# Design review: a minibinder for ribosomal protein L53

Target, the Veneridae 39S ribosomal protein L53, mitochondrial-like (possibly one domain): MPALRPKYFSDGVKVGMLLKKLHIRPVAKIQYTFDPFTENVASIRSVINCLNTKSVLSSSVALSKINVQSDRCEPKIDVEFSDGHKLIFKTEHLKASEILEKLLFYCNQKDTTQPEADVALTKMSGKPKGKKKK

Starting binder, 76 residues: GLRERFRRLARYRRNNPKAPDIFIDAIRIVARLRRQGFPAELNVRLSPKIAEELREELGFESDEELQEFFQELANQ

A model of the two together, with the target as the first chain:
């Protein structure tokens, strides 16, 4: 039987698959810092474009700060979660998909520490009343 | 006016193949987010050499005018 998933996807395909799941609900502030005159900003540019959309931000309270500098600074993303946890991505040697995947992991972890009643066990019983609203 | 200055910035970008797309994108993204009601901030800090090049290209005499221009664009 062949492998259940392909061995390689391009970074663009990986990002595309992540877009369907992206959220930053537990994020209070996200700050992007980069020098646009350097060669090492492709990943941070892609992440900025993926996260700063109406679909992602509509469920979010996050403040987006974009710091444009020309001091040849290393590109980075500083994420501050509502619980006070802070996460820093030094994006120069990271692919956009790696950044988004890790960020989504932490967002899901913090988003799902709530009720287990929202787990599939309760949904196996049929028509949850709260799910009928649009 | 602001529209004329923005057209000069767009021309500068077209005529300079190393002009950074991400800088213009950052300004446009912040402006769009603010129009859509999302909290967003833009901070621009340029070295004296690059600030001078942009002032001359855009027709400004001071760094204050240049900074006001970027913030006005981000408020459109």
């Amino acid at each position: 039987m062949p492998a259940l998933r392909p061995k390689y996807f391009s970074d663009g395909v990986k990002v595309g698959m992540l877009l369907k799941k992206l959220h930053i609900r537990p994020v209070a502030k996200i700050q992007y810092t980069f020098d646009p005159f350097t060669e090492n900003v492709a990943s941070i540019r892609s992440v900025i474009n993926c996260l700063n959309t109406k679909s992602v931000l509509s469920s979010s309270v996050a403040l987006s700060k974009i710091n444009v500098q020309s001091d040849r600074c290393e590109p980075k993303i500083d994420v501050e979660f509502s619980d006070g946890h802070k996460l820093i991505f030094k994006t120069e040697h990271l692919k956009a998909s790696e950044i988004l995947e890790k960020l989504l992991f932490y967002c899901n972890q913090k988003d799902t520490t709530q009720p287990e009643a929202d787990v599939a066990l309760t949904k196996m019983s049929g028509k949850p009343k709260g799910k009928k609203k649009k | 006016g602001l529209r004329e200055r923005f057209r000069r910035l767009a021309r500068y970008r077209r005529n300079n193949p190393k002009a950074p797309d991400i800088f213009i994108d950052a300004i446009r993204i912040v402006a769009r987010l603010r129009r859509q009601g999302f909290p967003a901030e833009l901070n621009v800090r340029l070295s004296p050499k690059i600030a001078e090049e942009l002032r001359e290209e855009l027709g400004f005499e001071s760094d204050e005018e240049l900074q006001e221009f970027f913030q006005e664009l981000a408020n459109q």

The site combined an exposed strand edge (target Ser64 to Val68), a helical face (target Arg45 and Asn49) and a hydrophobic loop (target Pro36 and Phe37). The binder's strand paired with that edge, while its second helix lay against the helical face and loop. All structures and binding effects here were computed, and none was measured.

## The strand pairing and flanking loops

The first variant changed glutamine 36 to glutamate and serine 47 to threonine, and was predicted to improve binding. Binder position 36 still only grazed target Lys54. Thr47 kept the hydrogen bonds to target Ser70 and added packing against Asp71, plausibly through its extra methyl group. Binder Asp25 also gained a hydrogen bond to target Asn49. Both mutations were carried forward in the parent sequence.

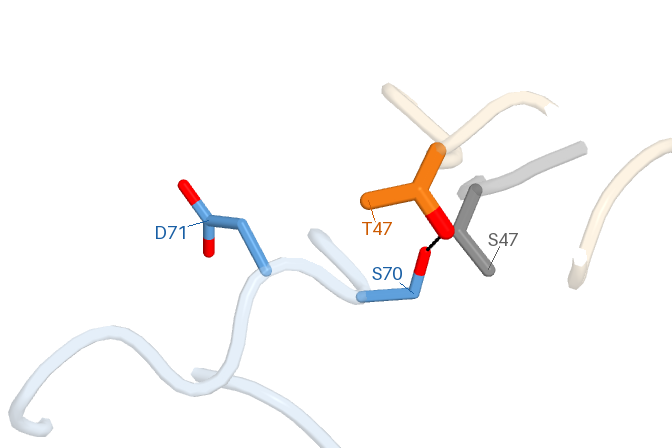
Serine 47 to threonine, with the old side chain gray, the new one orange, and target Ser70 and Asp71 blue. The close-ups each come from a single predicted structure, whose polar contacts are dashed; a bond that most other predictions lack is treated as absent in the text.

Changing alanine 26 to tyrosine and asparagine 43 to serine was computed to be unfavorable. On the helix, Ala26 had touched only target Ile66, whereas tyrosine also reached Phe34, Arg45, Ile48 and Val68. Binder Ile22 lost target Phe34, suggesting crowding. Ser43 preserved the strand pairing but dropped a hydrogen bond to target Asn67.

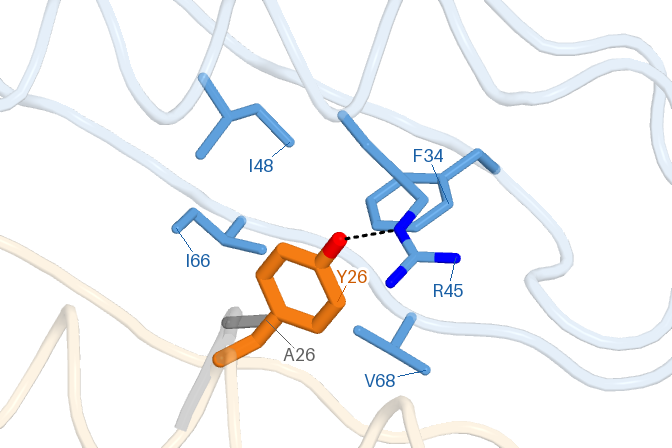
Alanine 26 to tyrosine among target Phe34, Arg45, Ile48, Ile66 and Val68.

With proline 39 to phenylalanine and leucine 46 to glutamate, computed binding went down sharply. In the loops flanking the binder's strand, Pro39 had rested on target Leu63 and made a backbone hydrogen bond with Ser64, while Leu46 had skimmed target Ser70. The variant could not be placed reliably, leaving the cause unresolved.

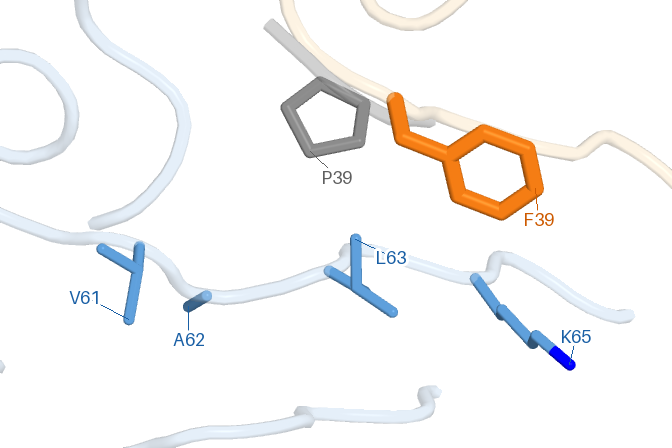
Proline 39 to phenylalanine near target Val61, Ala62, Leu63 and Lys65.

A variant taking proline 17 to alanine and lysine 18 to alanine was predicted to bind more tightly. Neither loop position contacted the target steadily before or after, but binder Arg14 gained packing against target Phe37. The effect may therefore have come through loop shape. This became the parent sequence.

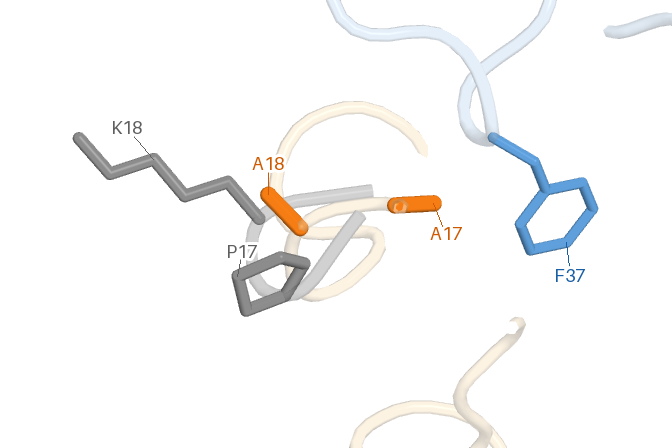
Proline 17 and lysine 18 to alanine, with target Phe37 and the old binder overlaid on the new pose.

## The helix facing target Arg45

Mutating isoleucine 22 to glutamate and aspartate 25 to threonine was predicted to impair binding. Binder Glu22 formed a salt bridge with target Arg45 but gave up isoleucine's packing on Phe34 and Val41. Thr25 lost aspartate's bonds to target Arg45 and Asn49. The new charge pair apparently could not repay those losses.

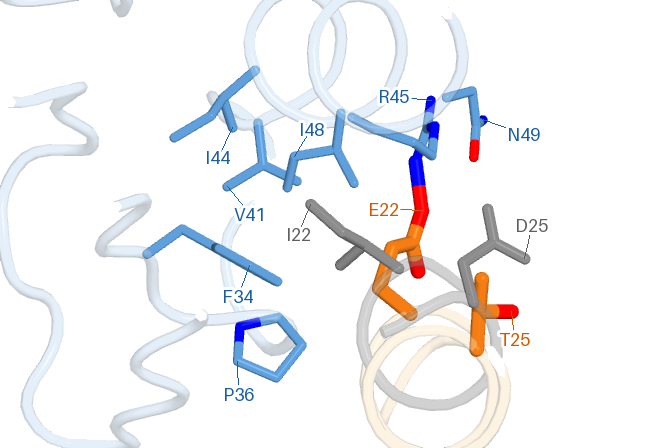
Isoleucine 22 to glutamate and aspartate 25 to threonine around target Phe34, Val41, Arg45 and Asn49.

Computed binding went down with aspartate 25 to tyrosine and isoleucine 50 to serine. Tyrosine lay against target Arg45 and still hydrogen-bonded to Asn49, but its neutral ring could not supply the salt bridge. On the binder's third helix, position 50 traded packing on target Ser70 for a hydrogen bond. Either exchange could have been costly.

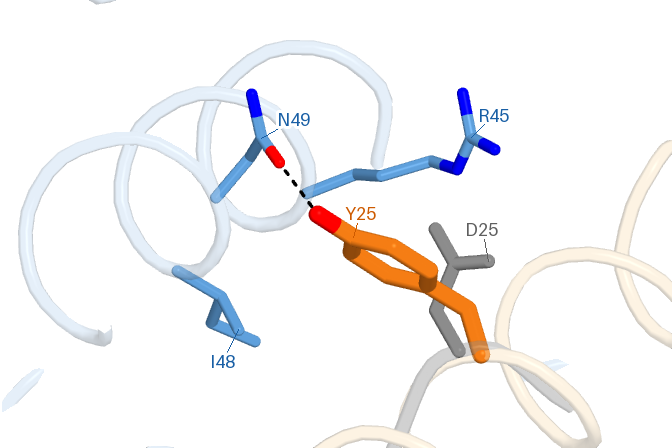
Aspartate 25 to tyrosine beside target Arg45, Ile48 and Asn49.

Changing isoleucine 29 to threonine and the binder's arginine 45 to lysine was predicted to be tolerated, with binding about level. The smaller Thr29 retained target Asn52 but lost Asn49. Lys45 kept the strand's backbone bonds while releasing target Gln69. Binder Asp21's salt bridge and Asp25's hydrogen bond also disappeared, suggesting these contacts were dispensable. The parent sequence was retained.

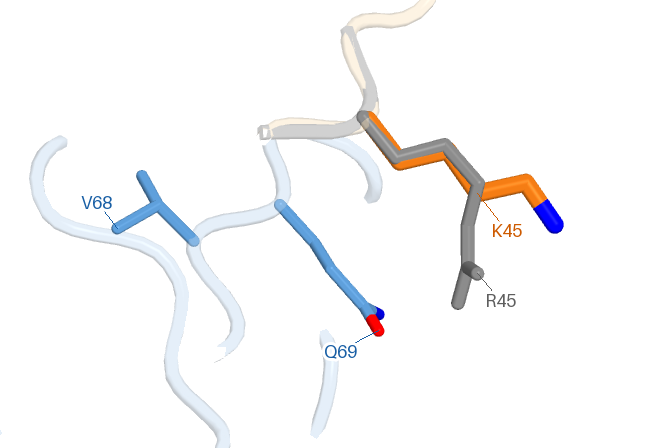
Binder arginine 45 to lysine beside target Val68 and Gln69.

## The hydrophobic patches and their rims

The pairing of phenylalanine 23 to histidine with leucine 42 to methionine was predicted to be severely damaging. On the helix, Phe23 had bridged target Pro36 and Val68; the smaller, more polar histidine reached only Val68. Strand position 42 remained marginal. Binder Tyr12 and Arg14 both lost target Phe37, consistent with a loosened grip on that loop.

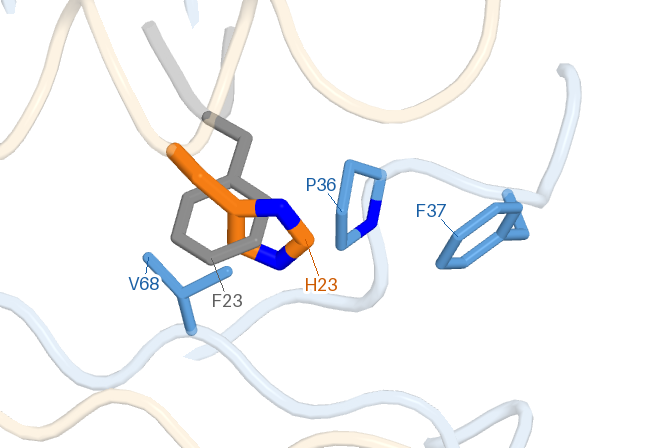
Phenylalanine 23 to histidine with target Pro36, Phe37 and Val68.

With phenylalanine 23 to arginine and alanine 26 to valine, the binder was predicted to bind far more weakly. Arg23 left target Pro36 and Val68 and merely brushed Arg45, although Val26 added target Phe34 to its Ile66 contact. A charged side chain probably suited this nonpolar patch poorly, but added bulk at position 26 may also have mattered.

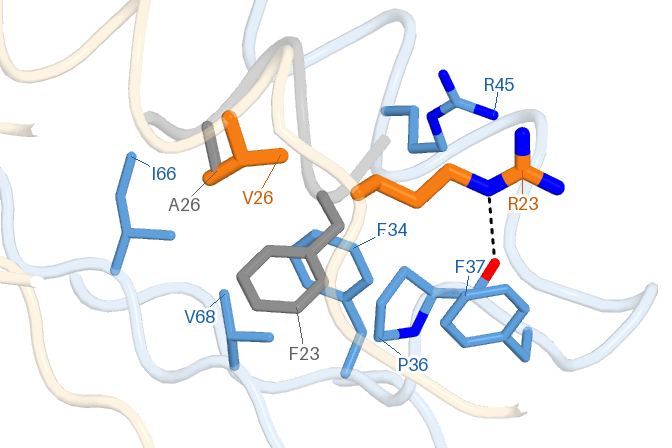
Phenylalanine 23 to arginine and alanine 26 to valine among target Phe34, Pro36, Arg45, Ile66 and Val68.

Mutating aspartate 21 to asparagine and phenylalanine 38 to arginine left computed binding essentially unchanged. Neutral Asn21 lost the salt bridge to target Arg45. Binder loop residue Phe38 had covered target Lys54, Leu57 and Ser58; arginine kept only Leu57 but hydrogen-bonded to its backbone, perhaps compensating. Neither mutation was kept.

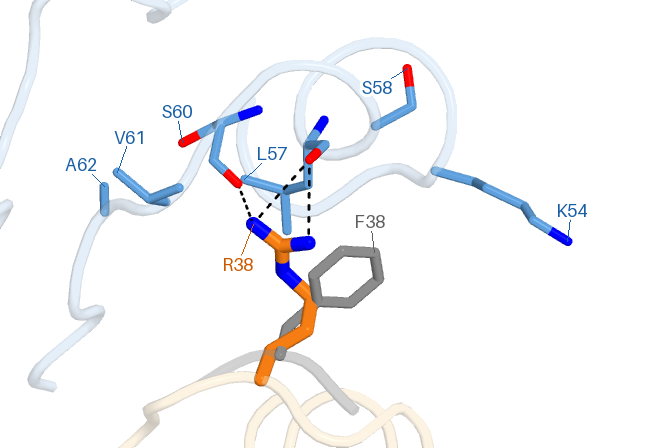
Phenylalanine 38 to arginine near target Lys54, Leu57 and Ser58.

Combining phenylalanine 23 to tryptophan with isoleucine 29 to glutamate was computed to be strongly unfavorable. Tryptophan held target Pro36 and Val68 and added Phe37. Glu29 made only glancing contact with target Ile48 and Asn52, and binder Glu41 lost its salt bridge to target Lys65. The larger ring, the new charge or both could have been responsible.

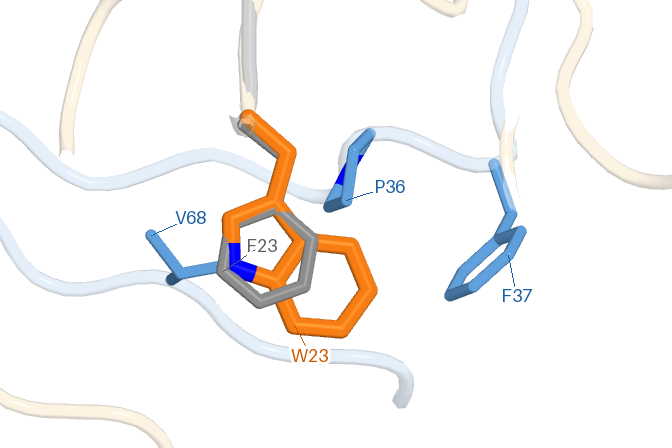
Phenylalanine 23 to tryptophan with target Pro36, Phe37 and Val68.

Changing proline 20 to phenylalanine and isoleucine 22 to glutamate was predicted to impair binding greatly. Loop position 20 still leaned on target Phe37. Glu22 again paired with target Arg45, this time losing Phe34, Pro36 and Val41, which strengthened the case for a hydrophobic residue there.

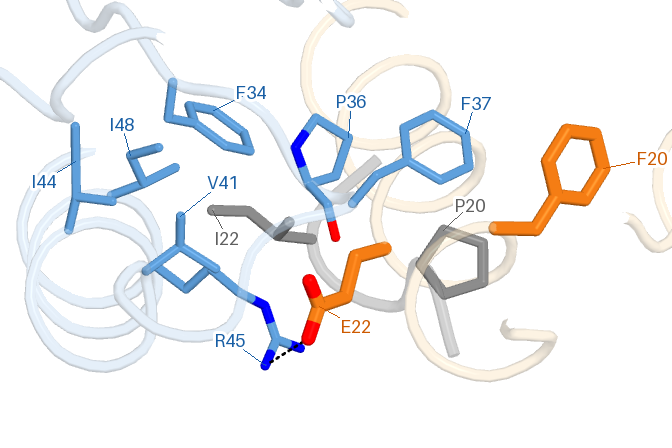
Proline 20 to phenylalanine and isoleucine 22 to glutamate around target Phe34, Pro36, Phe37, Val41 and Arg45.

## The strand's side chains and the adjacent helix

Two strand mutations, alanine 40 to methionine and valine 44 to phenylalanine, were together predicted to be damaging. Both turned faint contacts into packing, on target Ser64 and Val68 respectively. However, binder Ala26 lost target Ile66 and binder Arg14 lost target Phe37, so the bulk may have displaced neighboring parts of the interface.

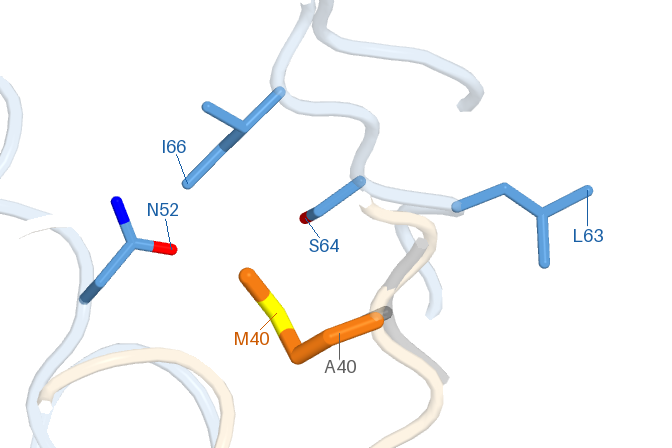
Alanine 40 to methionine near target Asn52, Leu63, Ser64 and Ile66.

After aspartate 25 to serine and alanine 40 to glutamine, computed binding went down steeply. Gln40 hydrogen-bonded to target Ser64 and reached Ile66, but the short, neutral Ser25 held neither target Arg45 nor Asn49. Losing that salt bridge was a plausible cause, shared by every replacement of binder Asp25.

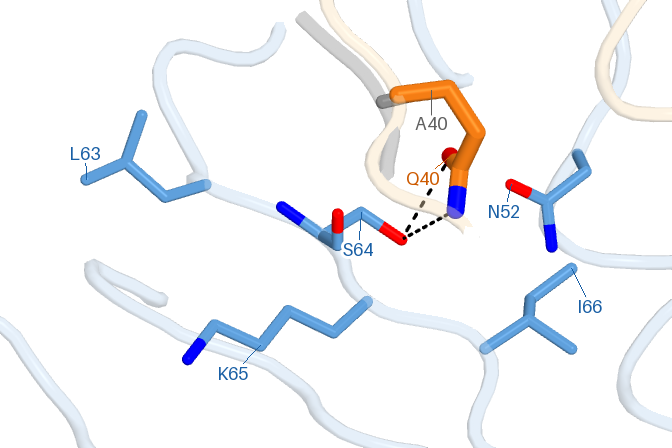
Alanine 40 to glutamine near target Ser64, Lys65 and Ile66.

The variant carrying proline 20 to alanine and isoleucine 29 to glutamate was predicted to bind more weakly. Ala20 let go of target Phe37. Position 29 shifted from target Asn49 and Asn52 to Ile48 and Ile66, nonpolar neighbors that probably offered a carboxylate little compensation for shedding water.

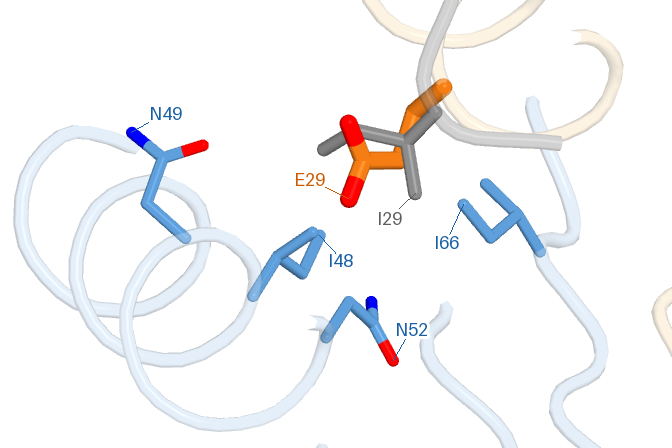
Isoleucine 29 to glutamate among target Ile48, Asn49, Asn52 and Ile66.

Mutating isoleucine 29 to aspartate and valine 44 to tyrosine was computed to be highly unfavorable. Asp29 scarcely reached target Ile48 and Asn49 and lost Asn52. Tyr44 settled against target Val68, while binder Tyr12 and Arg14 lost target Phe37. Both an acid at 29 and an aromatic at 44 remained suspect.

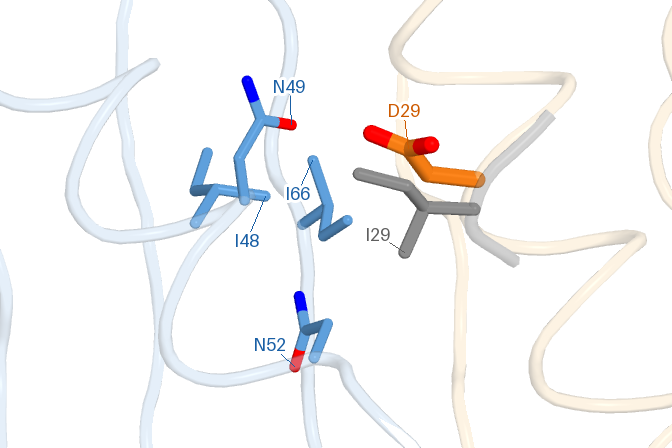
Isoleucine 29 to aspartate among target Ile48, Asn49, Asn52 and Ile66.

## The whole interface

The best design carried proline 17 to alanine, lysine 18 to alanine, glutamine 36 to glutamate and serine 47 to threonine. It was predicted to bind far more tightly than the start, with a confidently modelled interface.

Final sequence: GLRERFRRLARYRRNNAAAPDIFIDAIRIVARLRREGFPAELNVRLTPKIAEELREELGFESDEELQEFFQELANQ

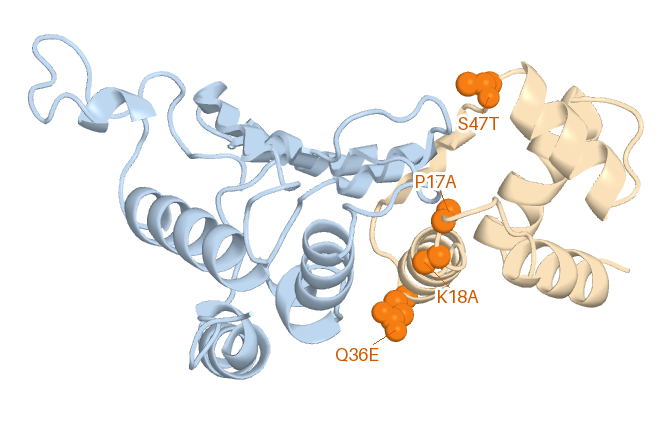
The final complex, with the target pale blue, the binder pale orange and the mutated side chains as orange spheres.

Because mutations always came in pairs, preferences at single positions were inferences. The predictions favored backbone pairing from binder positions 39, 41, 43 and 45 to target Ser64 through Ser70, with Thr47 just beyond it and alanines at loop positions 17 and 18. On the binder's helix, they favored hydrophobic Ile22 against target Phe34 and Val41, Phe23 spanning target Pro36 and Val68, and acidic Asp25 opposite target Arg45. They also preferred a small residue at 26 and an uncharged, branched one at 29.

Binder positions 21, 38 and 45 accepted the substitutions tried. The predictions argued against acids at 22 or 29, replacing Phe23 or Asp25, and added bulk at 26, 40 or 44, even where the larger side chain made new contacts.